# Designing an antibody Fv against a bacterial immunity protein

The target is a contact-dependent growth inhibition system immunity protein from Burkholderiales.

Target sequence: MLDFWGGSVMGVHRILRCLFSACLNQDFDLIFGTADDAIRAFFDHGSRDEVLAAIEEIRAIVNMNLQESEAQKLILEDLGSCYYYPADWPSAALWLNHVVGLLGG

Starting Fv, numbered sequentially along each chain: VH: EVQLVQSGAEVKKPGDSLKISCKGSGYSFTKHQIGWVRQKPGKGLEWMGIIYPENSDTRYSPSSLGQVSISVDKSISTAYLQWSSLKASDTAMYYCARYLLRRSGLLFFLVLDYWGQGTLVTVSS VL: QSVLTQPPSVSAAPGQKVTISCSGSNSNSGGDVNSWYQQLPETAPKLLIYEKRPRPSGIPDRFSGSKSGTSATLGITGLQTGDEADYYCGTDLGTGGSGVFGTGTKVTVL

Structure prediction before any mutation:
């Protein structure tokens, strides 16, 4: 059982949690425009190391082959995305691979 | 160079409608939000609202909500502030300003980096 | 409704330092004070500082900022007559008022 802060969970996805909770926050439409534009803003303003780390963290999640309900919980609850990808994408894997593309991966 | 050029001064009566404009040039107009800021005679700056031209998302201050309308015409890089029925208390200088997105650590924030020259609106009977 | 309070006026002789405080009552969203604006007489405001130091081109480094939570301070050293203006602190998206400006401070050079 992980501790309250989910020490291993918090450390495993640190950059991606930043990306989703800071860029895909509840005001992302006003601040950035679209979810894609928020990801592009992260690419444009982030360091090369941050962008590469985000890509690696996303790929690690895709490789876990999570059930869709597990992926939704991870992305929308644990990582804090206010962008509701199921409305626009048939699966988390498809959306996450799209995000890797926006990050230059 | 970035410029925001506003429409000229207006003298109106209570009950009149009015639409004032703010034309942006020298930058990608749809990539920067536009704010409207009012300054009543002898008073400080009062934020009225924001619009993102890319998607027309808007947010109003509590005092502006339901009192004015903010809009854009992307084809001519122009933002608007509009009243359906002016009041004497609407007498003020109105500025448009461009937002610049910045990052500090893990947070993004917006600042107003370029300002229009202002449009004086006088409402009197 | 949240208000960012500034002193109405400050004054000093040329060459001296002035400081302008900006304090809030509370903020739930919209972020901390992150910017300062200068409004010279009969002109539009302009961005003076974000993130504690001048970042816009042409702003002298004798302007500086500091902050602690919802409280911020603008410092002007080497005060010049051309610094006579109104100064406003600002936030990104303030609580209850979104995009809040401070009440403004008139700087007078004696």
């Amino acid at each position: 059982m992980l501790d309250f802060w989910g020490g291993s969970v918090m450390g495993v996805h640190r950059i991606l949690r930043c990306l989703f909770s800071a860029c895909l926050n509840q005001d992302f439409d006003l601040i950035f425009g679209t979810a894609d534009d928020a990801i592009r803003a992260f690419f444009d303003h982030g360091s090369r190391d941050e962008v590469l780390a985000a890509i690696e963290e996303i790929r690690a999640i895709v490789n876990m082959n999570l059930q869709e309900s597990e992926a939704q919980k991870l992305i929308l609850e644990d990582l804090g995305s206010c962008y509701y990808y199921p409305a626009d994408w048939p699966s988390a894997a498809l959306w996450l691979n799209h995000v890797v593309g926006l990050l230059g991966g | 160079e970035v410029q925001l050029v506003q429409s000229g001064a207006e003298v109106k009566k209570p009950g009149d409608s009015l639409k004032i404009s703010c034309k942006g040039s020298g930058y990608s107009f749809t990539k920067h939000q536009i704010g409207w800021v009012r300054q009543k005679p002898g008073k400080g700056l009062e934020w009225m609202g924001i619009i993102y031209p890319e998607n027309s998302d808007t947010r109003y201050s509590p005092s502006s909500l339901g009192q004015v309308s903010i809009s854009v015409d992307k084809s001519i890089s122009t933002a608007y502030l509009q009243w359906s029925s002016l009041k004497a208390s609407d007498t003020a200088m109105y500025y448009c300003a461009r937002y610049l997105l910045r990052r500090s650590g893990l947070l993004f924030f917006l600042v107003l980096d370029y300002w229009g020259q202002g449009t004086l609106v006088t409402v009197s009977s | 409704q949240s208000v960012l309070t500034q002193p109405p006026s400050v004054s000093a002789a040329p060459g001296q330092k002035v400081t302008i405080s900006c304090s809030g009552s509370n903020s739930n969203s919209g972020g901390d004070v992150n910017s300062w604006y200068q409004q010279l007489p009969e002109t539009a405001p302009k961005l003076l500082i974000y993130e504690k130091r001048p970042r816009p081109s042409g702003i002298p480094d004798r302007f500086s900022g500091s902050k602690s939570g919802t409280s911020a301070t603008l410092g002007i050293t080497g005060l010049q007559t051309g610094d006579e203006a109104d100064y406003y602190c600002g936030t990104d998206l303030g609580t209850g008022g979104s995009g809040v400006f401070g009440t403004g401070t008139k700087v007078t050079v004696l």

All structures and effects of sequence changes described here are inferred from computer predictions, not measured.

## Heavy-chain leucine 101 to tryptophan and phenylalanine 108 to leucine

Do these changes improve predicted binding? No, they make it far worse than in the parent, the best design so far.

In the parent, Leu101 rests against target Phe32, while Phe108 sits among target Cys23, Phe32, Ala41 and His45. The variant cannot be placed reliably, so crowding by tryptophan and underfilling by leucine are only possible explanations.

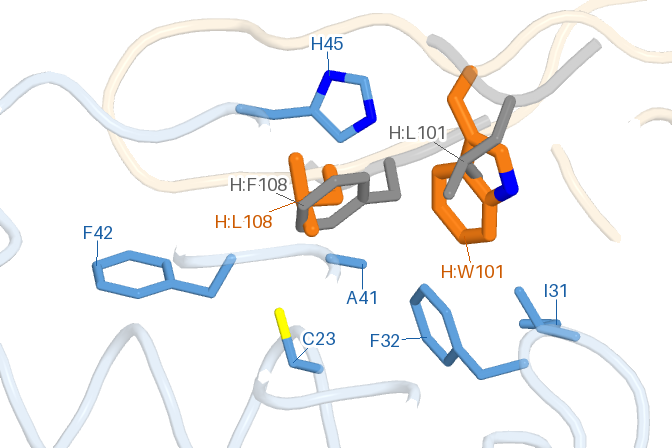
Heavy-chain leucine 101 to tryptophan and phenylalanine 108 to leucine near target Phe32 and His45, with old side chains gray, new ones orange and target residues blue. Dashes in these pictures mark polar contacts in a single prediction; the text counts only contacts that most of the models share.

## Heavy-chain glutamine 33 to aspartate and phenylalanine 108 to tyrosine

How does this step alter the modelled interaction? It greatly diminishes it.

Gln33 hydrogen-bonds to the backbone of target Leu30 and Ile31. Aspartate is shorter and cannot donate such bonds, while tyrosine brings a hydroxyl to the largely nonpolar surroundings of position 108. Either could hurt, but no dependable structure shows how.

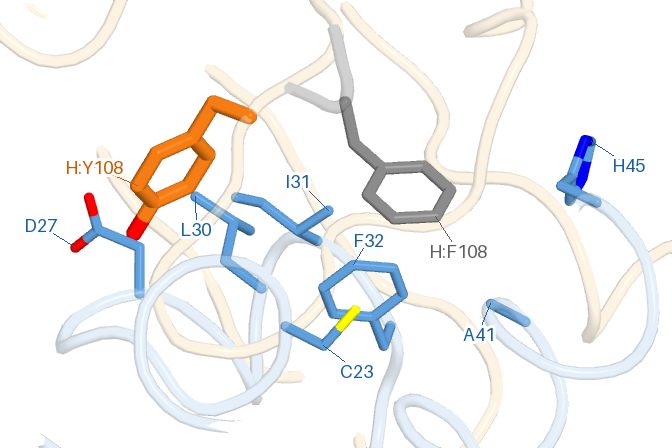
Heavy-chain phenylalanine 108 to tyrosine, overlaid on the parent's pose near target Cys23, Phe32 and Ala41.

## Heavy-chain isoleucine 50 to valine and phenylalanine 108 to tyrosine

Is this version expected to bind better than the parent? No, it is predicted to be a poorer binder.

Ile50 lies against target Leu30, which the smaller valine may struggle to reach, although the new contacts are uncertain. Tyr108 appears in both this loss and the previous one, making it a suspect.

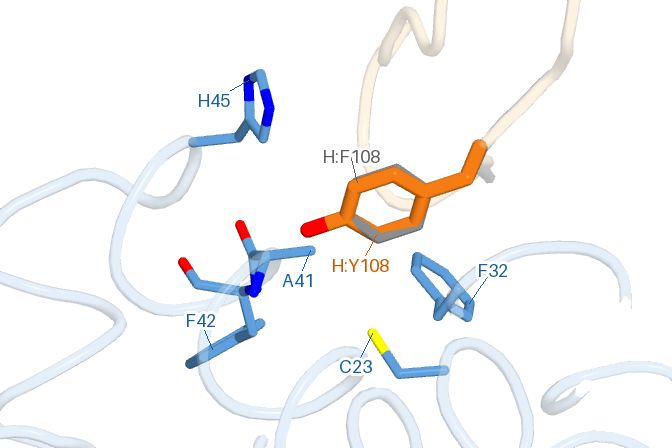
Heavy-chain phenylalanine 108 to tyrosine, beside target Cys23, Phe32 and His45.

## Heavy-chain leucine 101 to serine and phenylalanine 108 to tryptophan

Is this variant predicted to bind worse than the parent? Yes, far worse.

Both original side chains touch target Phe32. Serine offers little nonpolar surface, and tryptophan may be too bulky for the space phenylalanine fills. Without a trustworthy model of the complex, both ideas remain inferences.

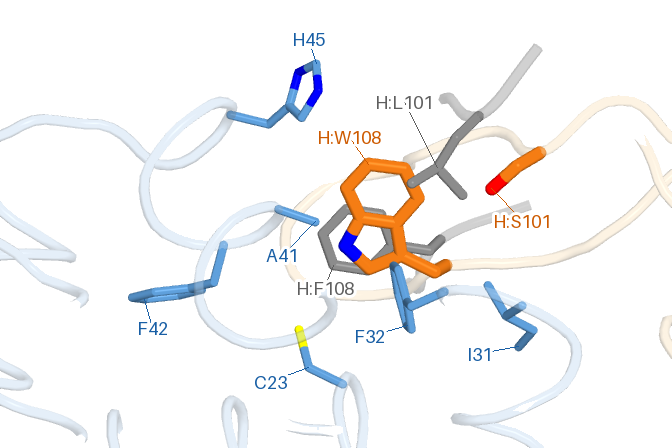
Heavy-chain leucine 101 to serine and phenylalanine 108 to tryptophan, near target Phe32, Ala41 and His45.

## Heavy-chain leucine 101 to arginine and leucine 106 to phenylalanine

Does this pair tend to improve or spoil computed binding? It spoils it badly, and the starting design remains the parent.

Leu101 and Leu106 contact target Phe32 and Cys18, respectively. The variant finds no convincing fit, perhaps because arginine brings charge to a hydrophobic contact or because phenylalanine needs too much room.

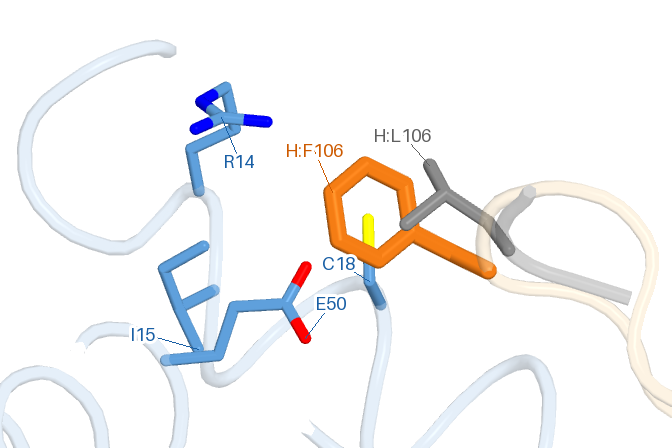
Heavy-chain leucine 106 to phenylalanine, near target Ile15 and Cys18.

## Heavy-chain asparagine 55 to arginine and leucine 106 to valine

Do these changes improve predicted binding? Yes, and both pass into the new parent.

Asn55 hydrogen-bonds to the backbone of target Asp29 and Gly33, whereas the long, positive Arg55 forms a salt bridge with target Asp37. The compact Val106 keeps the contact with target Cys18 and adds Ala22.

Nearby, heavy-chain Tyr52 gains hydrogen bonds to the backbone of target Asp29 and Leu30, and heavy-chain Leu107 meets target Ala22. Heavy-chain Asp57 no longer sits near the like charge of target Asp29, though heavy-chain Gln33 loses its bond to target Leu30. Either change could drive the gain.

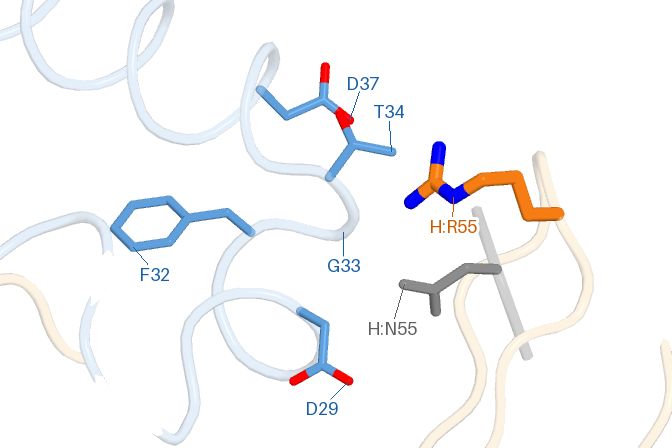
Heavy-chain asparagine 55 to arginine, with target Asp29, Gly33 and Asp37.

## Heavy-chain arginine 102 to histidine and light-chain aspartate 92 to glutamine

What does this step do to the modelled interaction? It enhances it, and both changes are kept.

Heavy-chain position 102 has no consistent target contact before or after. Light-chain Asp92 has none either, while Gln92 grazes target Ile31, and heavy-chain Arg103 gains contact with target Phe42. A neutral amide may suit the nonpolar isoleucine better than a charge does, but these small shifts do not fully explain the result.

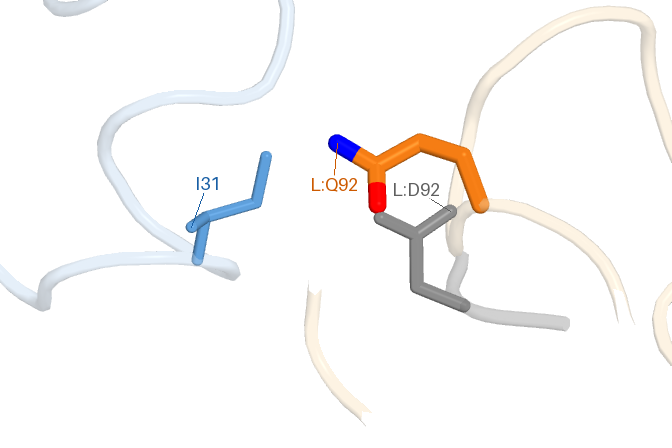
Light-chain aspartate 92 to glutamine, beside target Ile31.

## Heavy-chain isoleucine 50 to phenylalanine and light-chain glycine 94 to lysine

Is this version a better predicted binder? Yes, and it becomes the parent.

Ile50 by now only brushes target Leu30, whereas the larger Phe50 settles against it. Gly94 lightly touches target Asp27, and Lys94 skims both Asp27 and Leu30, its positive charge perhaps suiting the nearby acid.

Light-chain Thr95 gains hydrogen bonds to target Asp27 and the backbone of Gln26. Contact with target Ala22 passes from heavy-chain Leu107 to Phe108. This step cannot separate the two changes' contributions.

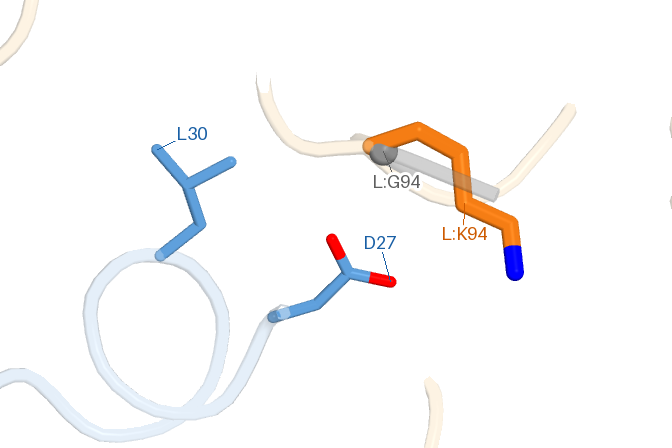
Light-chain glycine 94 to lysine, near target Asp27 and Leu30.

## Heavy-chain arginine 55 to isoleucine and leucine 110 to glutamine

Is this variant expected to bind worse than the parent? Yes, much worse.

Arg55 touches target Thr34 and pairs with Asp37, while Leu110 lies against target Ile31. Isoleucine cannot form a salt bridge, and polar glutamine may be a poor partner for Ile31. The variant's own contacts are unresolved.

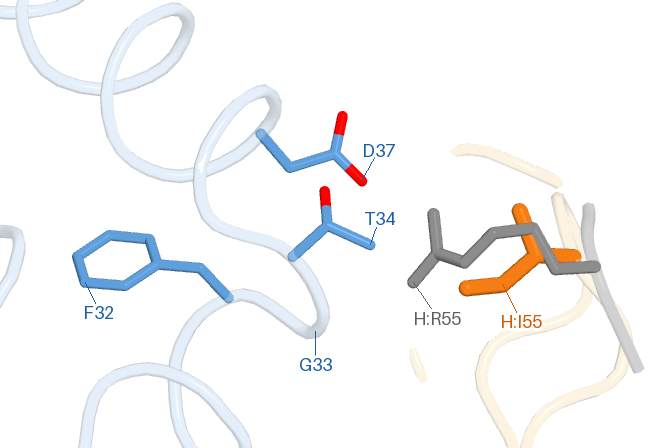
Heavy-chain arginine 55 to isoleucine, overlaid on the parent's pose near target Thr34 and Asp37.

## Heavy-chain phenylalanine 108 to alanine and light-chain threonine 95 to lysine

Does this pair help or harm computed binding? It harms it severely.

Alanine removes the ring nestled among target Ala22, Cys23, Phe32, Ala41 and His45. Lysine replaces a short, hydroxyl-bearing residue that hydrogen-bonds to target Gln26 and Asp27. No reliable arrangement emerges, and either loss could be responsible.

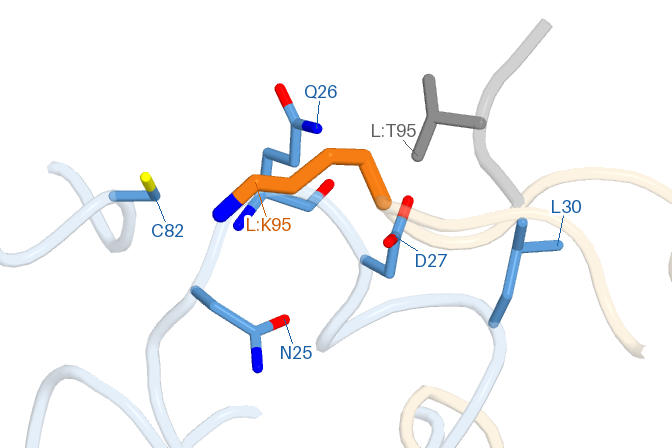
Light-chain threonine 95 to lysine, overlaid on the parent's pose near target Gln26 and Asp27.

## Heavy-chain arginine 55 to asparagine and valine 106 to leucine

Does restoring these starting residues improve predicted binding? No, it makes it worse.

Asn55 lacks the salt bridge to target Asp37 and scarcely reaches Thr34. Leu106 contacts target Cys18 in place of Ala22, and light-chain Gln92 loses its packing against target Ile31. Any of these shifts may contribute.

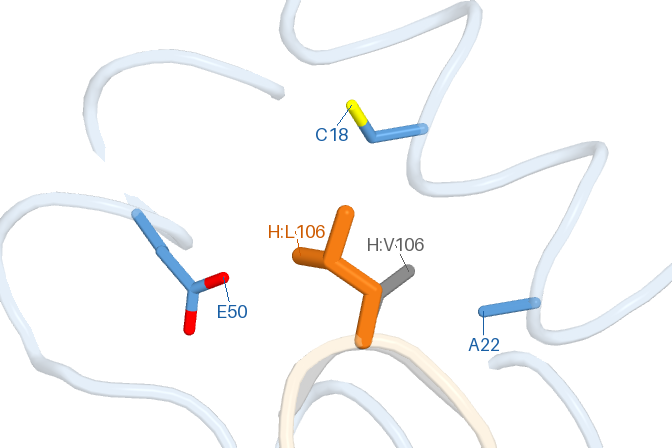
Heavy-chain valine 106 to leucine, with target Cys18 and Ala22.

## Heavy-chain tyrosine 52 to phenylalanine and arginine 103 to asparagine

How do these changes affect the modelled interaction? They weaken it sharply.

Tyr52 lies against target Phe32 and Gly33 and hydrogen-bonds to the backbone of Asp29, Leu30 and Gly33. Arg103 contacts target Phe42 and His45 and forms a salt bridge with Glu50. Losing tyrosine's hydroxyl, or arginine's reach and charge, may explain why the variant has no clear placement.

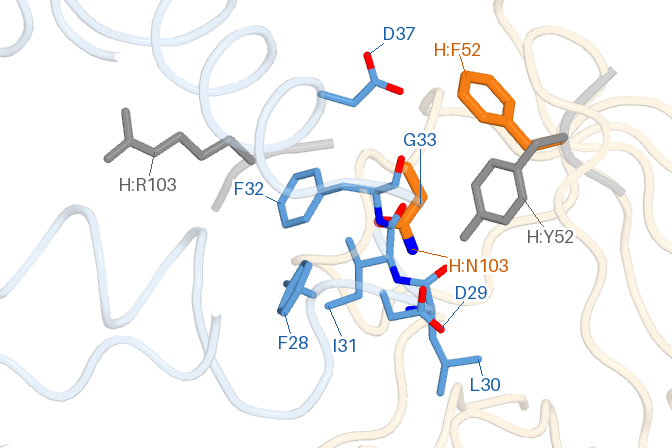
Heavy-chain tyrosine 52 to phenylalanine and arginine 103 to asparagine, overlaid on the parent's pose with target Asp29, Leu30 and Gly33.

## Heavy-chain phenylalanine 50 to isoleucine and arginine 55 to asparagine

Is this version predicted to bind better than the parent? No, they are on par, and the parent stays.

Contacts with target Leu30 and Thr34 fade, the Asp37 salt bridge disappears, and heavy-chain Leu107 takes over target Ala22 from Phe108. Neither Phe50 nor Arg55 therefore seems essential. Since Asn55 is tolerated here, its earlier loss alongside Leu106 hints that valine matters at 106.

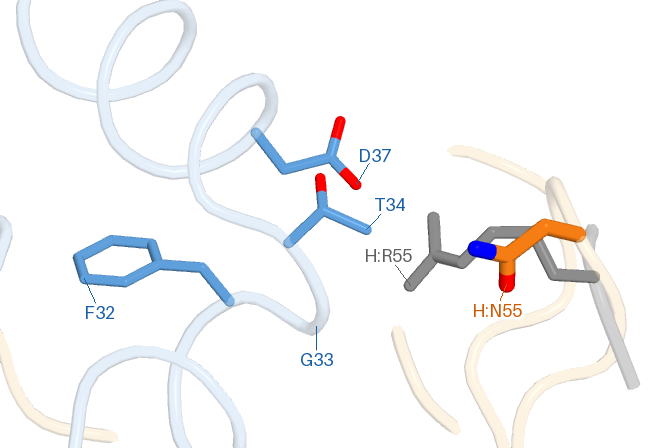
Heavy-chain arginine 55 to asparagine, near target Thr34 and Asp37.

## Heavy-chain tyrosine 52 to serine and arginine 55 to alanine

Is this variant's computed binding worse than the parent's? Yes, by a wide margin.

Serine keeps a hydroxyl but lacks the ring that meets target Phe32, and is probably too short for tyrosine's backbone bonds. Alanine cannot pair with target Asp37. Because Arg55 appears replaceable, suspicion falls more on losing Tyr52, though the new geometry is uncertain.

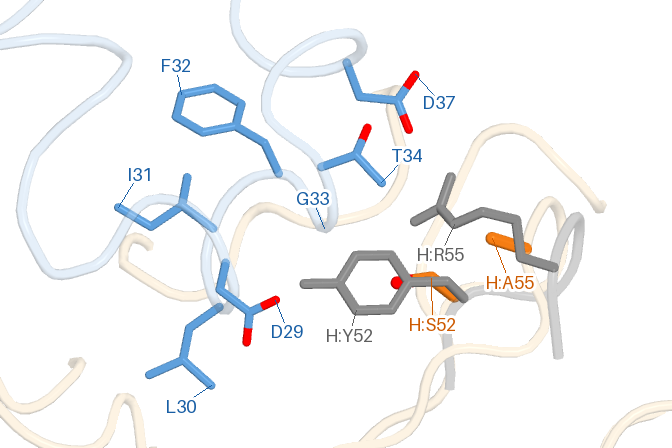
Heavy-chain tyrosine 52 to serine and arginine 55 to alanine, overlaid on the parent's pose near target Phe32, Gly33 and Asp37.

## Heavy-chain arginine 59 to asparagine and phenylalanine 108 to methionine

Does this step improve or spoil predicted binding? It spoils it greatly.

Arg59 forms a salt bridge with target Asp29 and leans on Leu30, a double role that short, neutral asparagine is unlikely to fill. Flexible methionine may also be a poor substitute for a flat ring beside target Phe32. The complex is too uncertain to confirm either idea.

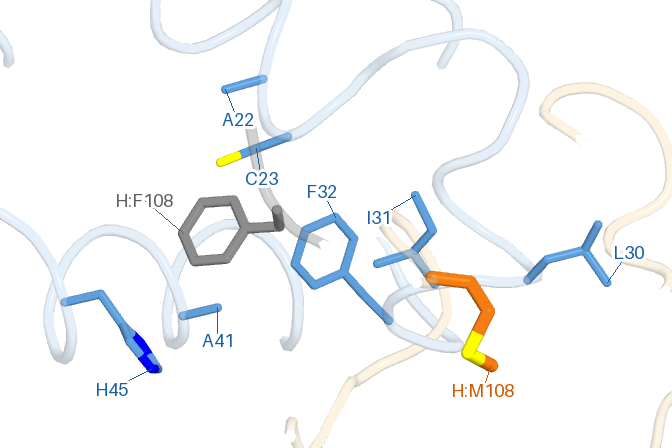
Heavy-chain phenylalanine 108 to methionine, overlaid on the parent's pose near target Cys23, Phe32 and His45.

## Heavy-chain arginine 103 to lysine and phenylalanine 108 to proline

Do these changes improve computed binding? No, they make it far worse.

Lysine keeps the charge that attracts target Glu50 but lacks arginine's broad, flat tip. Proline removes the aromatic contact with target Phe32 and its neighbours and may bend the binder's loop. No credible structure distinguishes these possibilities.

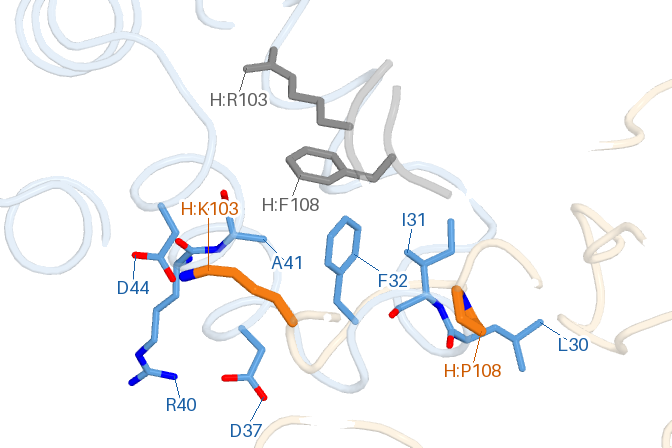
Heavy-chain arginine 103 to lysine and phenylalanine 108 to proline, overlaid on the parent's pose with target Phe32, Ala41 and Asp44.

## Heavy-chain leucine 110 to methionine and light-chain threonine 95 to valine

How does this pair alter the predicted interaction? It diminishes it, so neither change is kept.

Met110 preserves the contact with target Ile31. Val95, similar to threonine in shape but without its hydroxyl, gives up the hydrogen bonds to target Gln26 and Asp27 and touches Leu30 instead. Those bonds are a plausible cause, although heavy-chain Val106 also loses contact with target Ala22.

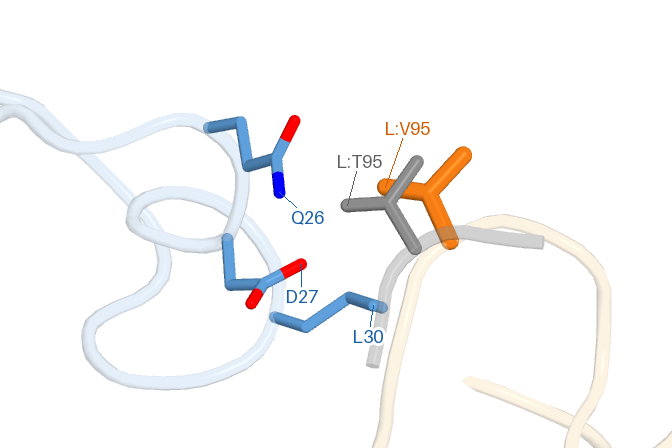
Light-chain threonine 95 to valine, with target Gln26, Asp27 and Leu30.

## The final design and what the predictions favor

The best design carries heavy-chain Phe50, Arg55, His102 and Val106 with light-chain Gln92 and Lys94. It is predicted to bind far better than the start, with moderate confidence in its modelled interface.

Final sequence: VH: EVQLVQSGAEVKKPGDSLKISCKGSGYSFTKHQIGWVRQKPGKGLEWMGFIYPERSDTRYSPSSLGQVSISVDKSISTAYLQWSSLKASDTAMYYCARYLLHRSGVLFFLVLDYWGQGTLVTVSS VL: QSVLTQPPSVSAAPGQKVTISCSGSNSNSGGDVNSWYQQLPETAPKLLIYEKRPRPSGIPDRFSGSKSGTSATLGITGLQTGDEADYYCGTQLKTGGSGVFGTGTKVTVL

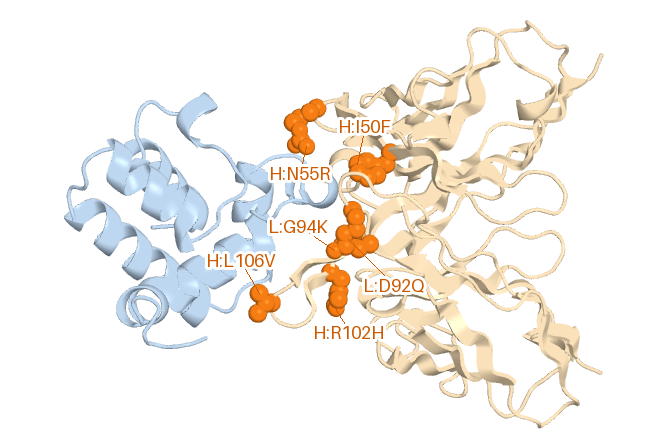
The whole final complex, with the target pale blue, the binder pale orange and side chains that differ from the start as orange spheres.

Because every step pairs two changes, preferences at single positions are inferences. The predictions favor a hydrophobic center, with heavy-chain Phe108 and Leu101 against target Phe32 and His45. Beside it, they favor a compact heavy-chain Val106 at target Ala22 and a nonpolar heavy-chain Leu110 at target Ile31.

Around that center, they favor hydrogen bonds from heavy-chain Tyr52 and Gln33 and light-chain Thr95 to the target stretch from Gln26 to Gly33. Heavy-chain Arg59 and Arg103 supply positive partners for target Asp29 and Glu50. Neutral Gln92 and positive Lys94 in the light chain accompany gains, while heavy-chain Phe50 and Arg55 appear optional.

The predictions argue against stripping the hydroxyls from heavy-chain Tyr52 or light-chain Thr95, shortening heavy-chain Arg59 or Arg103, and putting polar or oversized side chains in the center. Most consistently, they disfavor replacing heavy-chain Phe108: every variant that does so fares worse, whether the substitute is smaller, larger or more polar.